# Fitting a nanobody to the strands of FlhE

How does a binder cover a greasy patch without stranding the polar groups around it? On the flagellar protein FlhE from Gammaproteobacteria, the site mixes exposed hydrophobic side chains on beta strands with nearby amides, hydroxyls and acids. Polar groups that lose their water need new partners.

Here a nanobody is edited, and each design is compared with the template, the best design so far. Every structure and binding effect comes from a computer prediction, and none is measured.

FlhE target: MKKIVKLTTWAAAVLLAQASLAATTDSWTSNKLAPNVVIAQTENSNFYTTPISVPKGALITTVSWDVGLYDNGAAGQFFTVCYARRYTTSYDICYDLTNMRVGSTTLFKGLDAKGQFKITGVLSGGTYPVYPRHRNTITVEYQY

Starting nanobody: EVQLVESGGGLVQAGGSLRLSCVASGISIRYSIMAWYRQPPGNERDWVATILQGTTKYADSVKGRFTVSRDNAKNTLYLQMNSLEPEDTATYYCWDSFAKIWGQGTLVTVSS

Backbone model:
Amino acid sequence: MKKIVKLTTWAAAVLLAQASLAATTDSWTSNKLAPNVVIAQTENSNFYTTPISVPKGALITTVSWDVGLYDNGAAGQFFTVCYARRYTTSYDICYDLTNMRVGSTTLFKGLDAKGQFKITGVLSGGTYPVYPRHRNTITVEYQY
Amino acid sequence: EVQLVESGGGLVQAGGSLRLSCVASGISIRYSIMAWYRQPPGNERDWVATILQGTTKYADSVKGRFTVSRDNAKNTLYLQMNSLEPEDTATYYCWDSFAKIWGQGTLVTVSS
Repeated sequence: MKKIVKLTTWAAAVLLAQASLAATTDSWTSNKLAPNVVIAQTENSNFYTTPISVPKGALITTVSWDVGLYDNGAAGQFFTVCYARRYTTSYDICYDLTNMRVGSTTLFKGLDAKGQFKITGVLSGGTYPVYPRHRNTITVEYQY
Repeated sequence: EVQLVESGGGLVQAGGSLRLSCVASGISIRYSIMAWYRQPPGNERDWVATILQGTTKYADSVKGRFTVSRDNAKNTLYLQMNSLEPEDTATYYCWDSFAKIWGQGTLVTVSS
């Protein structure tokens, strides 16, 4: 009787490390007294400095706002939130806030979160000067 | 060079219609706030209408008669004026928020 040698098969367990791709999310909020408006048909802006704590490489997800109306009888009140890339003064990407004075947008999604924002009002009609008591608020949500 | 050039003014009888154009060059109007103003003879400039993207607002004196619109591909602002009245007689100017300038104007005369 010859003994049959059993071949032992080695099953190597391959441990697949699954890396989490979950982004870290955070936000910042700033509010400022709305600008005085001394003459119609001018740009009147609040400028919002992005906090230094926003990390390099962070990307915007959502921008939210709360902007007030002027009470000077101006029938033409238009508001925008505009974005400028880091190291520029060109605020050339804008969202219309005029018909939704409290709201949010994803228009700026994927842009550098270290860029800068302004909220601008332009008034037509009504009485000048106007000295508002309301504040214009921005919230910028980002991930990194 | 940034320019705004108005056209389409002229003489029209009361009840008539005109369409004004304002061609912008040297800037894009896509994100700007644009407006029409008018200056009646011997008077100050009065607001007529303002547009931002698809949002429009009008002075009470022109609501329901005038329509502001724009064509971003042609970089052009329009004012459609219907049911014209003698008090609509003025030089019409366009304005752009990015350029912060006025055009040279186009004269509209409405005869009774």

Numbering runs sequentially along each chain, without an antibody scheme. Edits are always in the nanobody, whose binding loops are CDR1, CDR2 and CDR3, and FlhE residues are marked as the target's.

## Design 1: K to Y at position 57

What does an aromatic ring do at this CDR2 position?

Result: Computed binding goes down sharply. K57 lies against target G76 and F78, whereas the tyrosine design finds no reliable placement. A flexible lysine may follow this surface in a way that a broad, rigid ring cannot.

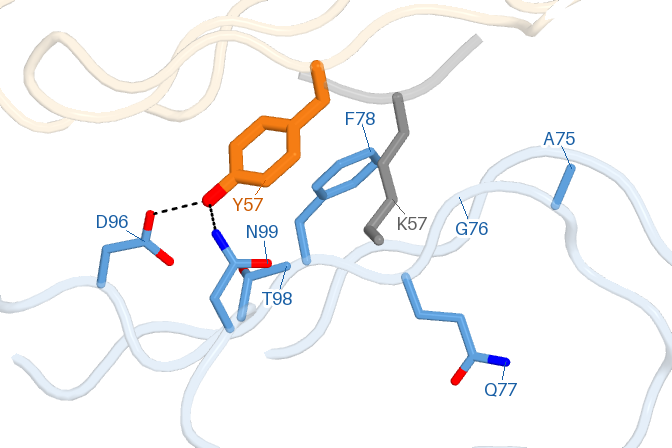
K to Y at position 57 near target G76 and F78, with the old side chain gray, the new one orange and target residues blue. Here and below, any dashes link polar atoms that lie close in one sampled model; the text follows the consensus of the predictions, so the two can differ.

## Design 2: I to L at position 51

Does moving a side-chain branch in CDR2 matter?

Result: The design is a far poorer predicted binder. I51 only grazes target F78, yet with leucine the complex becomes uncertain. So light a contact does not explain the loss; isoleucine may help shape the loop.

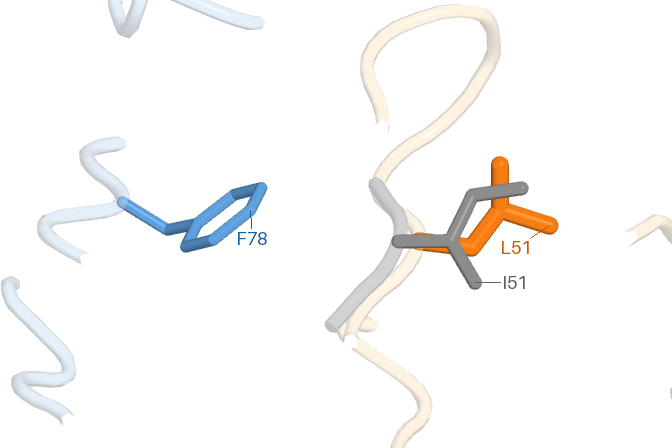
I to L at position 51 beside target F78.

## Design 3: T to Q at position 50, L to T at position 52, S to N at position 97

How do these polar replacements in CDR2 and CDR3 fare?

Result: They underperform badly in silico, with no dependable pose. In the template, T50 meets target F78, L52 covers target F78, T80 and D96, and S97 touches target E43. Less hydrophobic cover for the ring could be costly, but the edits cannot be separated.

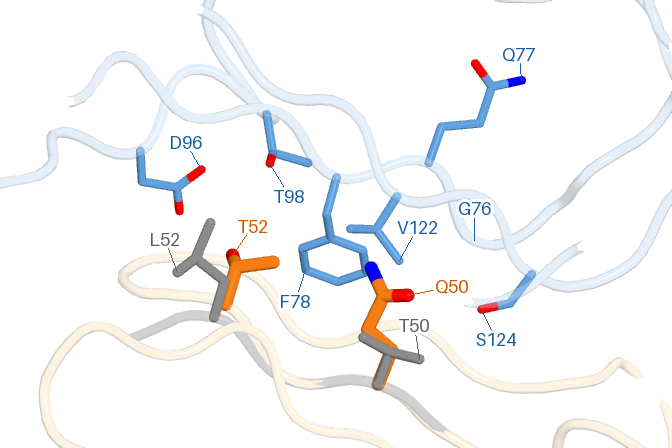
L to T at position 52 and T to Q at position 50, overlaid on the template's pose near target F78, D96 and S124.

## Design 4: K to R at position 100

Are the two basic side chains interchangeable in CDR3?

Result: The edit is expected to reduce affinity. K100 rests against target E43 and forms a salt bridge with it. Arginine keeps the bridge but loses the packing and brings its charge near target K118, where repulsion may count against it.

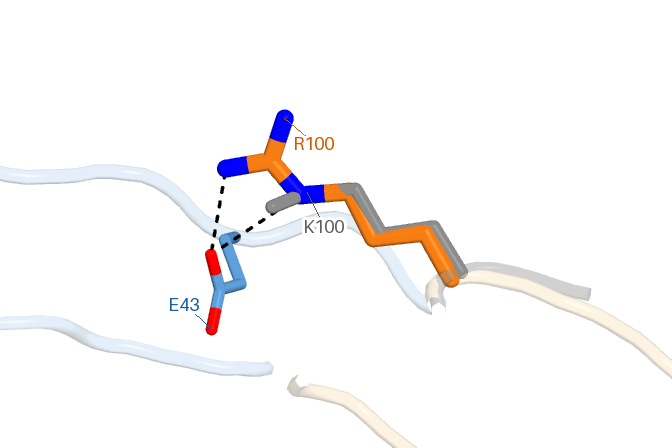
K to R at position 100 beside target E43.

## Design 5: L to K at position 52, F to W at position 98

What follows from a charge in CDR2 and a larger ring in CDR3?

Result: The pair is predicted to impair binding severely, and no convincing complex emerges. L52 sits on target F78, T80 and D96, while F98 just brushes target E43, Y91 and C94. Lysine might pair with the aspartate but cover the phenylalanine less well, or tryptophan might crowd its surroundings.

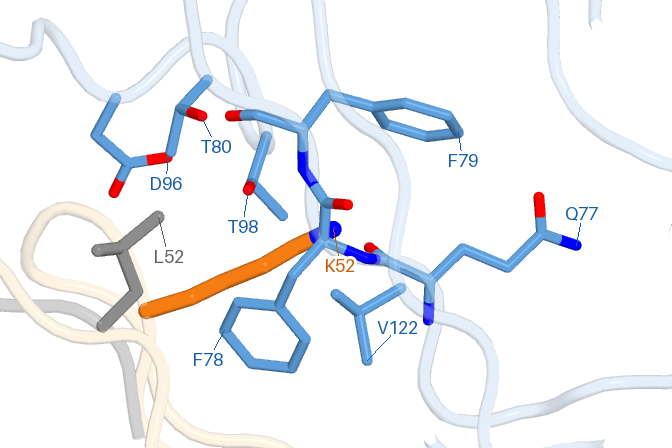
L to K at position 52, overlaid on the template's pose near target F78, T80 and D96.

## Design 6: A to H at position 35, W to R at position 95

How does the interface respond to histidine in CDR1 and arginine in CDR3?

Result: Computed binding falls steeply, leaving the docking unresolved. A35 lightly touches target Q41, and W95 presses against target Q41 and V122. Added bulk near the glutamine or a charge beside the valine could each be responsible.

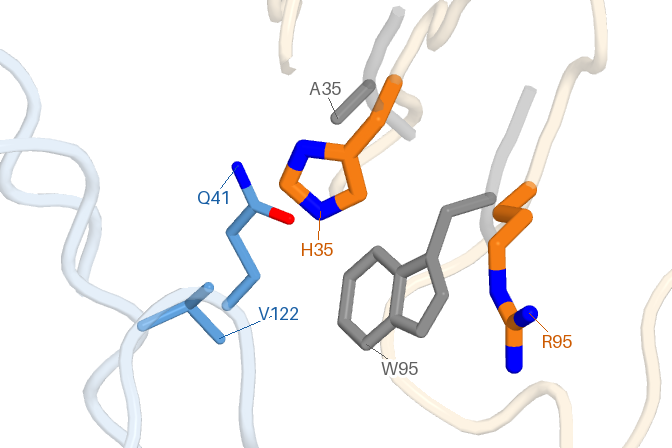
W to R at position 95 and A to H at position 35 near target Q41 and V122.

## Design 7: R to K at position 30, W to V at position 95

What comes of a basic swap in CDR1 and a smaller side chain in CDR3?

Result: This is a better predicted binder and becomes the template. Position 30 has no lasting contact with either residue. V95 keeps tryptophan's contact with target Q41 but not with target V122.

The surroundings shift too. A35 settles against target Q41, S97 hydrogen-bonds to that glutamine, and T50 hydrogen-bonds to target S124. Meanwhile, Y31 leaves target I93, and target E43 loses its packing with S97 and its salt bridge with K100. Removing the large ring plausibly lets the nanobody sit closer around the glutamine, though neither edit is tested alone.

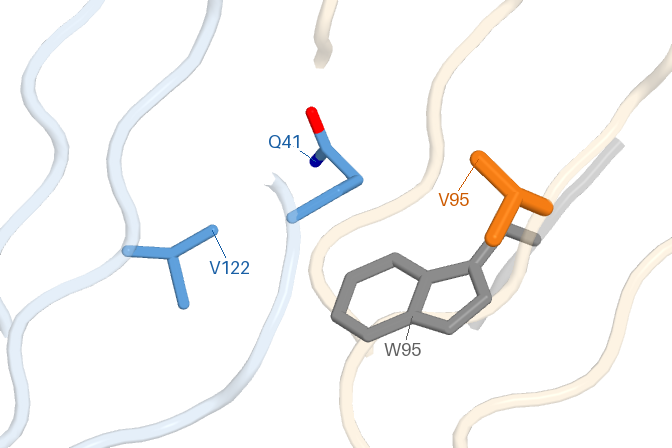
W to V at position 95 near target Q41 and V122.

## Design 8: T to D at position 50

Can an acid stand in for this CDR2 hydroxyl?

Result: The design underperforms by a wide margin in silico and has no trustworthy pose. T50 both touches target F78 and hydrogen-bonds to target S124. Threonine offers a methyl and a hydroxyl for these jobs, whereas aspartate would probably bury a charge beside the ring.

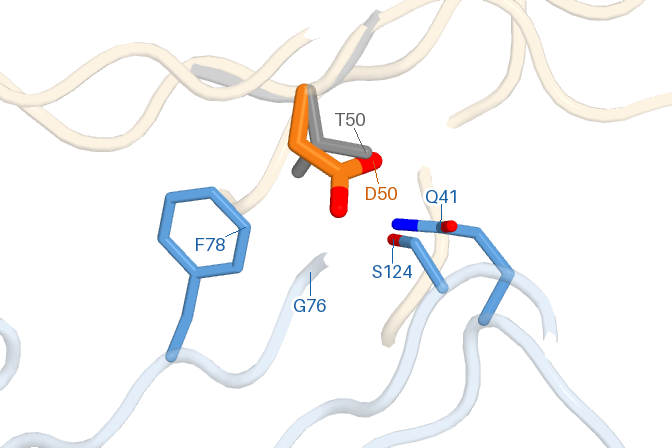
T to D at position 50, overlaid on the template's pose near target Q41, F78 and S124.

## Design 9: A to R at position 35, T to S at position 50, L to E at position 52

What do two new charges and a trimmed threonine do across CDR1 and CDR2?

Result: Together they are expected to reduce affinity greatly, and the binding mode is uncertain. The template has A35 against target Q41, T50 on target F78 and S124, and L52 over target F78, T80 and D96. Arginine may be too large, serine lacks the methyl, and glutamate could repel the aspartate, so no single culprit stands out.

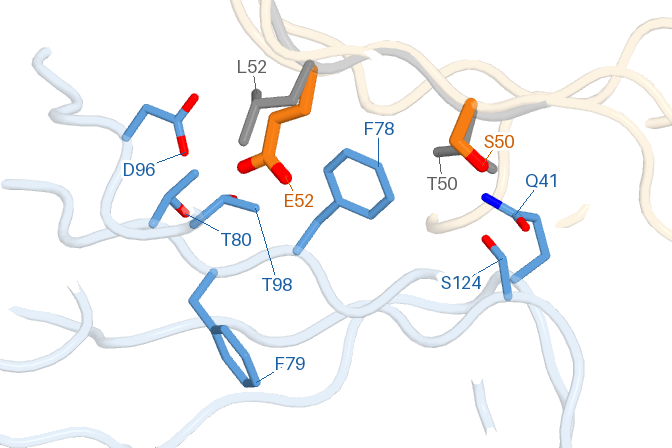
L to E at position 52 and T to S at position 50, overlaid on the template's pose near target F78, D96 and S124.

## Design 10: F to I at position 98

How does a branched aliphatic side chain compare with a ring in CDR3?

Result: Computed binding goes up, and the edit joins the template. Both F98 and I98 lie against target E43, and neighboring S97 now also rests against target Q41. The more compact isoleucine may let the loop settle while still offering a nonpolar surface to the glutamate's carbon chain.

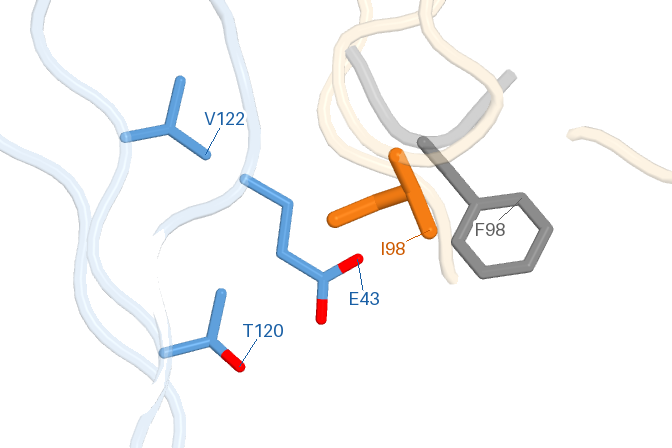
F to I at position 98 near target E43, T120 and V122.

## Design 11: T to N at position 50, T to N at position 55, S to M at position 97

What happens when hydroxyls in CDR2 and CDR3 give way to amides and methionine?

Result: The design is a much poorer predicted binder, with no credible placement. T50 contacts target F78 and S124, and T55 touches target F78 and T98 while hydrogen-bonding to target D96. S97 hydrogen-bonds to target Q41, nestles against it and target V122, and makes a backbone hydrogen bond with target E43. Any of these close fits could be disturbed.

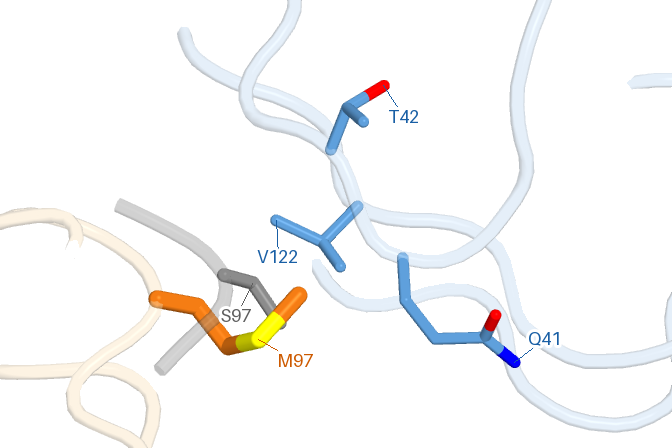
S to M at position 97 near target Q41, T42 and V122.

## Design 12: Y to L at position 31, V to A at position 95, S to T at position 97

How do modest changes of shape in CDR1 and CDR3 add up?

Result: They are predicted to impair binding heavily, and the pose is no longer secure. Y31 only skims target D92, while V95 and S97 both meet target Q41. Alanine might leave a gap and threonine's methyl might crowd the glutamine, but neither is tested alone.

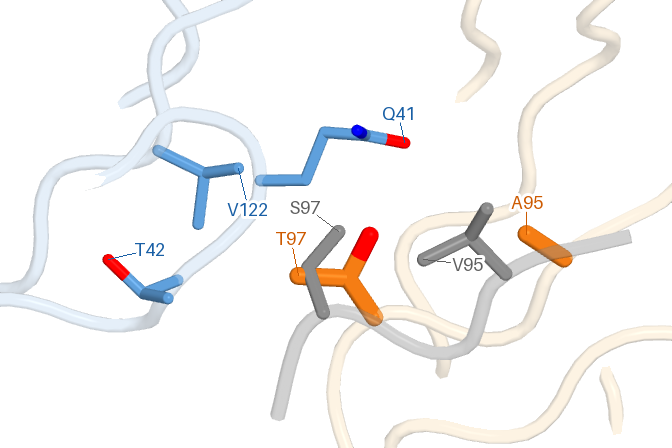
S to T at position 97 and V to A at position 95 near target Q41, T42 and V122.

## Design 13: S to F at position 97

What does a phenyl ring do at this CDR3 position?

Result: Computed binding drops drastically, and no clear complex forms. Phenylalanine has no hydroxyl to offer target Q41 and needs far more room than serine beside target V122. This isolated edit suggests a tight, polar niche.

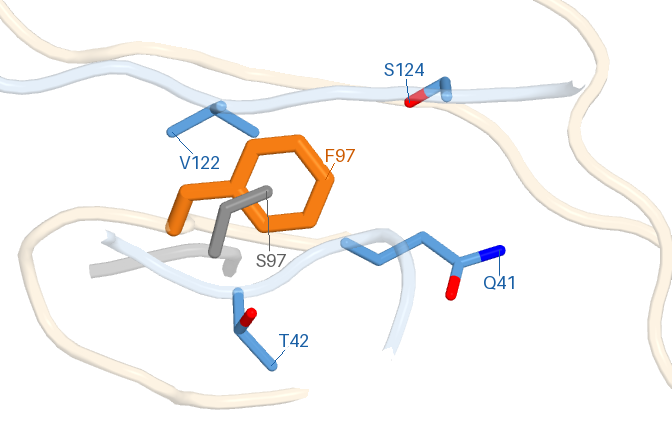
S to F at position 97 near target Q41, T42 and V122.

## Design 14: V to E at position 95, S to A at position 97, I to W at position 98

How does a broader rewrite of CDR3 fare?

Result: It underperforms severely in silico, without a settled pose. V95 and S97 contact target Q41, and I98 contacts target E43. The edits add a charge, remove a hydroxyl and bring back a bulky ring, all plausible costs that cannot be told apart here.

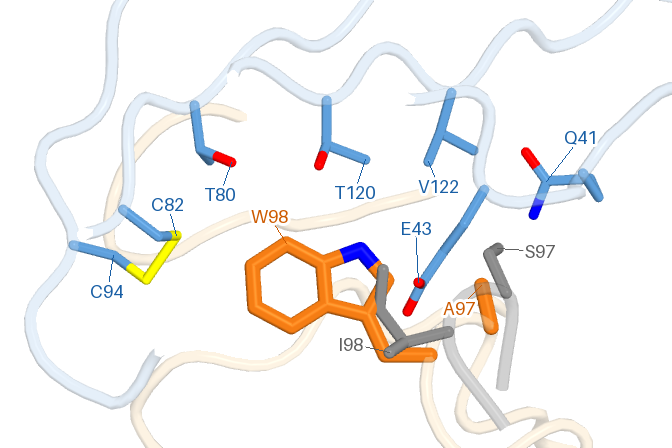
I to W at position 98 and S to A at position 97 near target Q41, E43 and V122.

## Design 15: L to V at position 52, K to S at position 57

What is the effect of shortening two CDR2 side chains?

Result: The pair is expected to reduce affinity substantially. Both residues still touch target F78, and V52 still reaches target D96, but position 52 loses target T80 and position 57 loses target G76. T50 also loses its hydrogen bond to target S124. Q53 gains hydrogen bonds to the backbone of target C94 and D96, which apparently do not make up for the thinner coverage.

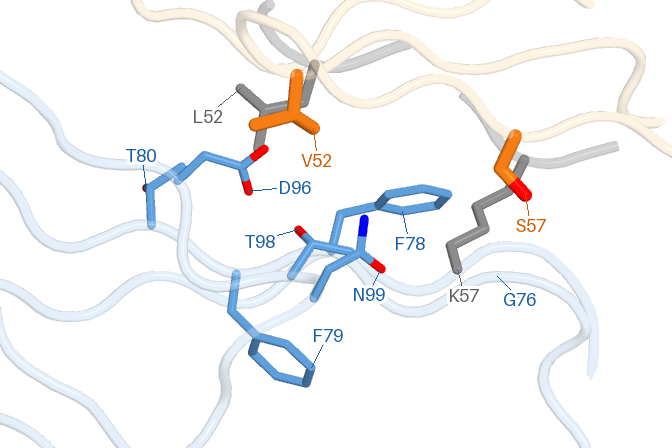
L to V at position 52 and K to S at position 57 near target G76, F78, T80 and D96.

## Design 16: Y to K at position 31, G to E at position 54, T to A at position 56

What do new charges and an alanine do in CDR1 and CDR2?

Result: This design outperforms the template in silico and replaces it. K31 grazes target D92 as tyrosine does, position 54 stays clear of the target, and A56 gives up threonine's faint contact with target F78. S97 loses its contact with target V122 and its backbone bond to target E43. These contacts do not explain the gain, and no single edit can take credit.

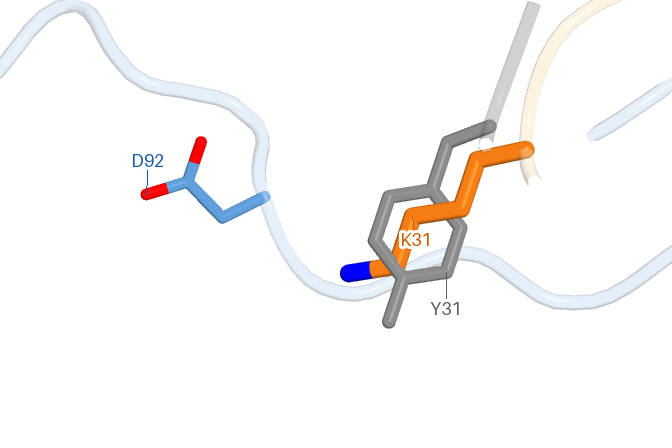
Y to K at position 31 beside target D92.

## Design 17: T to L at position 50, I to L at position 51

How do adjacent leucines behave in CDR2?

Result: Computed binding goes far down. L50 still meets target F78 but cannot make threonine's hydrogen bonds to target Q41 and S124, and L51 loses its light touch on the ring. W47 shifts from target G76 to F78, T55 loses target T98 and N99, and K57 gains target T98 and a salt bridge with target D96. The missing hydroxyl may matter, but leucine at 51 is already costly alone in design 2.

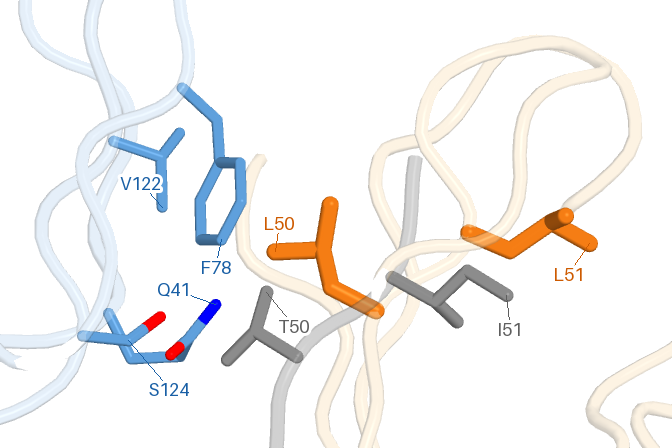
T to L at position 50 and I to L at position 51 near target Q41, F78 and S124.

## Design 18: K to M at position 31

Does the charge at this CDR1 position matter?

Result: Predicted binding is essentially unchanged, so the template keeps lysine. Methionine drops the faint contact with target D92, while S97 regains target V122. The charge seems to contribute little.

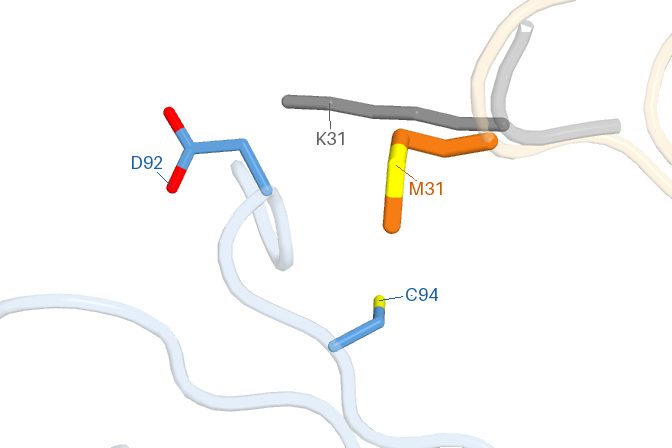
K to M at position 31 near target D92 and C94.

## The final design

Design 16 is the best overall and a far better predicted binder than the start, with a confidently modelled interface. It carries K30, K31, E54, A56, V95 and I98.

Final nanobody: EVQLVESGGGLVQAGGSLRLSCVASGISIKKSIMAWYRQPPGNERDWVATILQETAKYADSVKGRFTVSRDNAKNTLYLQMNSLEPEDTATYYCVDSIAKIWGQGTLVTVSS

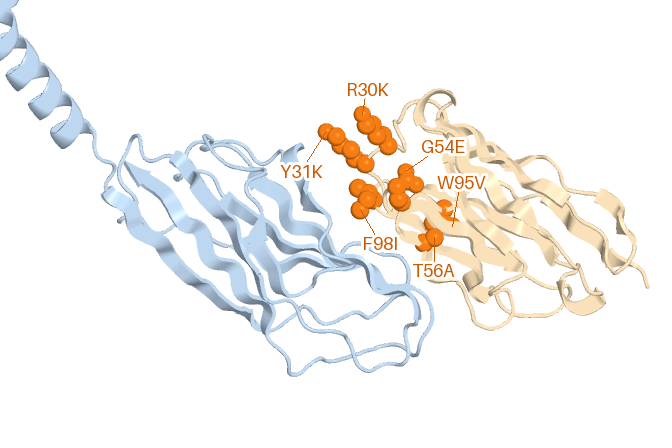
The whole final complex, with the target pale blue, the nanobody pale orange and side chains that differ from the start as orange spheres.

## What FlhE wants from a binder

The predictions favor an interface built around target F78 and Q41. The phenylalanine is covered by nanobody I33, T50, L52 and K57, with framework W47 alongside on target A75, G76 and S124. The glutamine takes hydrogen bonds from Y37, T50 and S97, with A35 close against it. At the edges, T55 meets target T98 and N99, and I98 meets target E43.

The preferred side chains are small and hydroxyl-bearing at 50 and 97, specifically threonine and serine, with isoleucine at 51 and a long, flexible lysine at 57. Isoleucine beats phenylalanine at 98, and lysine beats arginine at 100. Alanine at 35, leucine at 52 and valine at 95 also look suitable, though that evidence comes from combined edits. Position 31 accepts lysine or methionine.

The predictions argue against rings at 57 or 97, an acid at 50, leucine at 51 and, less certainly, charges at 52 or 95. They favor a close fit with neutral hydrogen bonds, and the final design does without a salt bridge.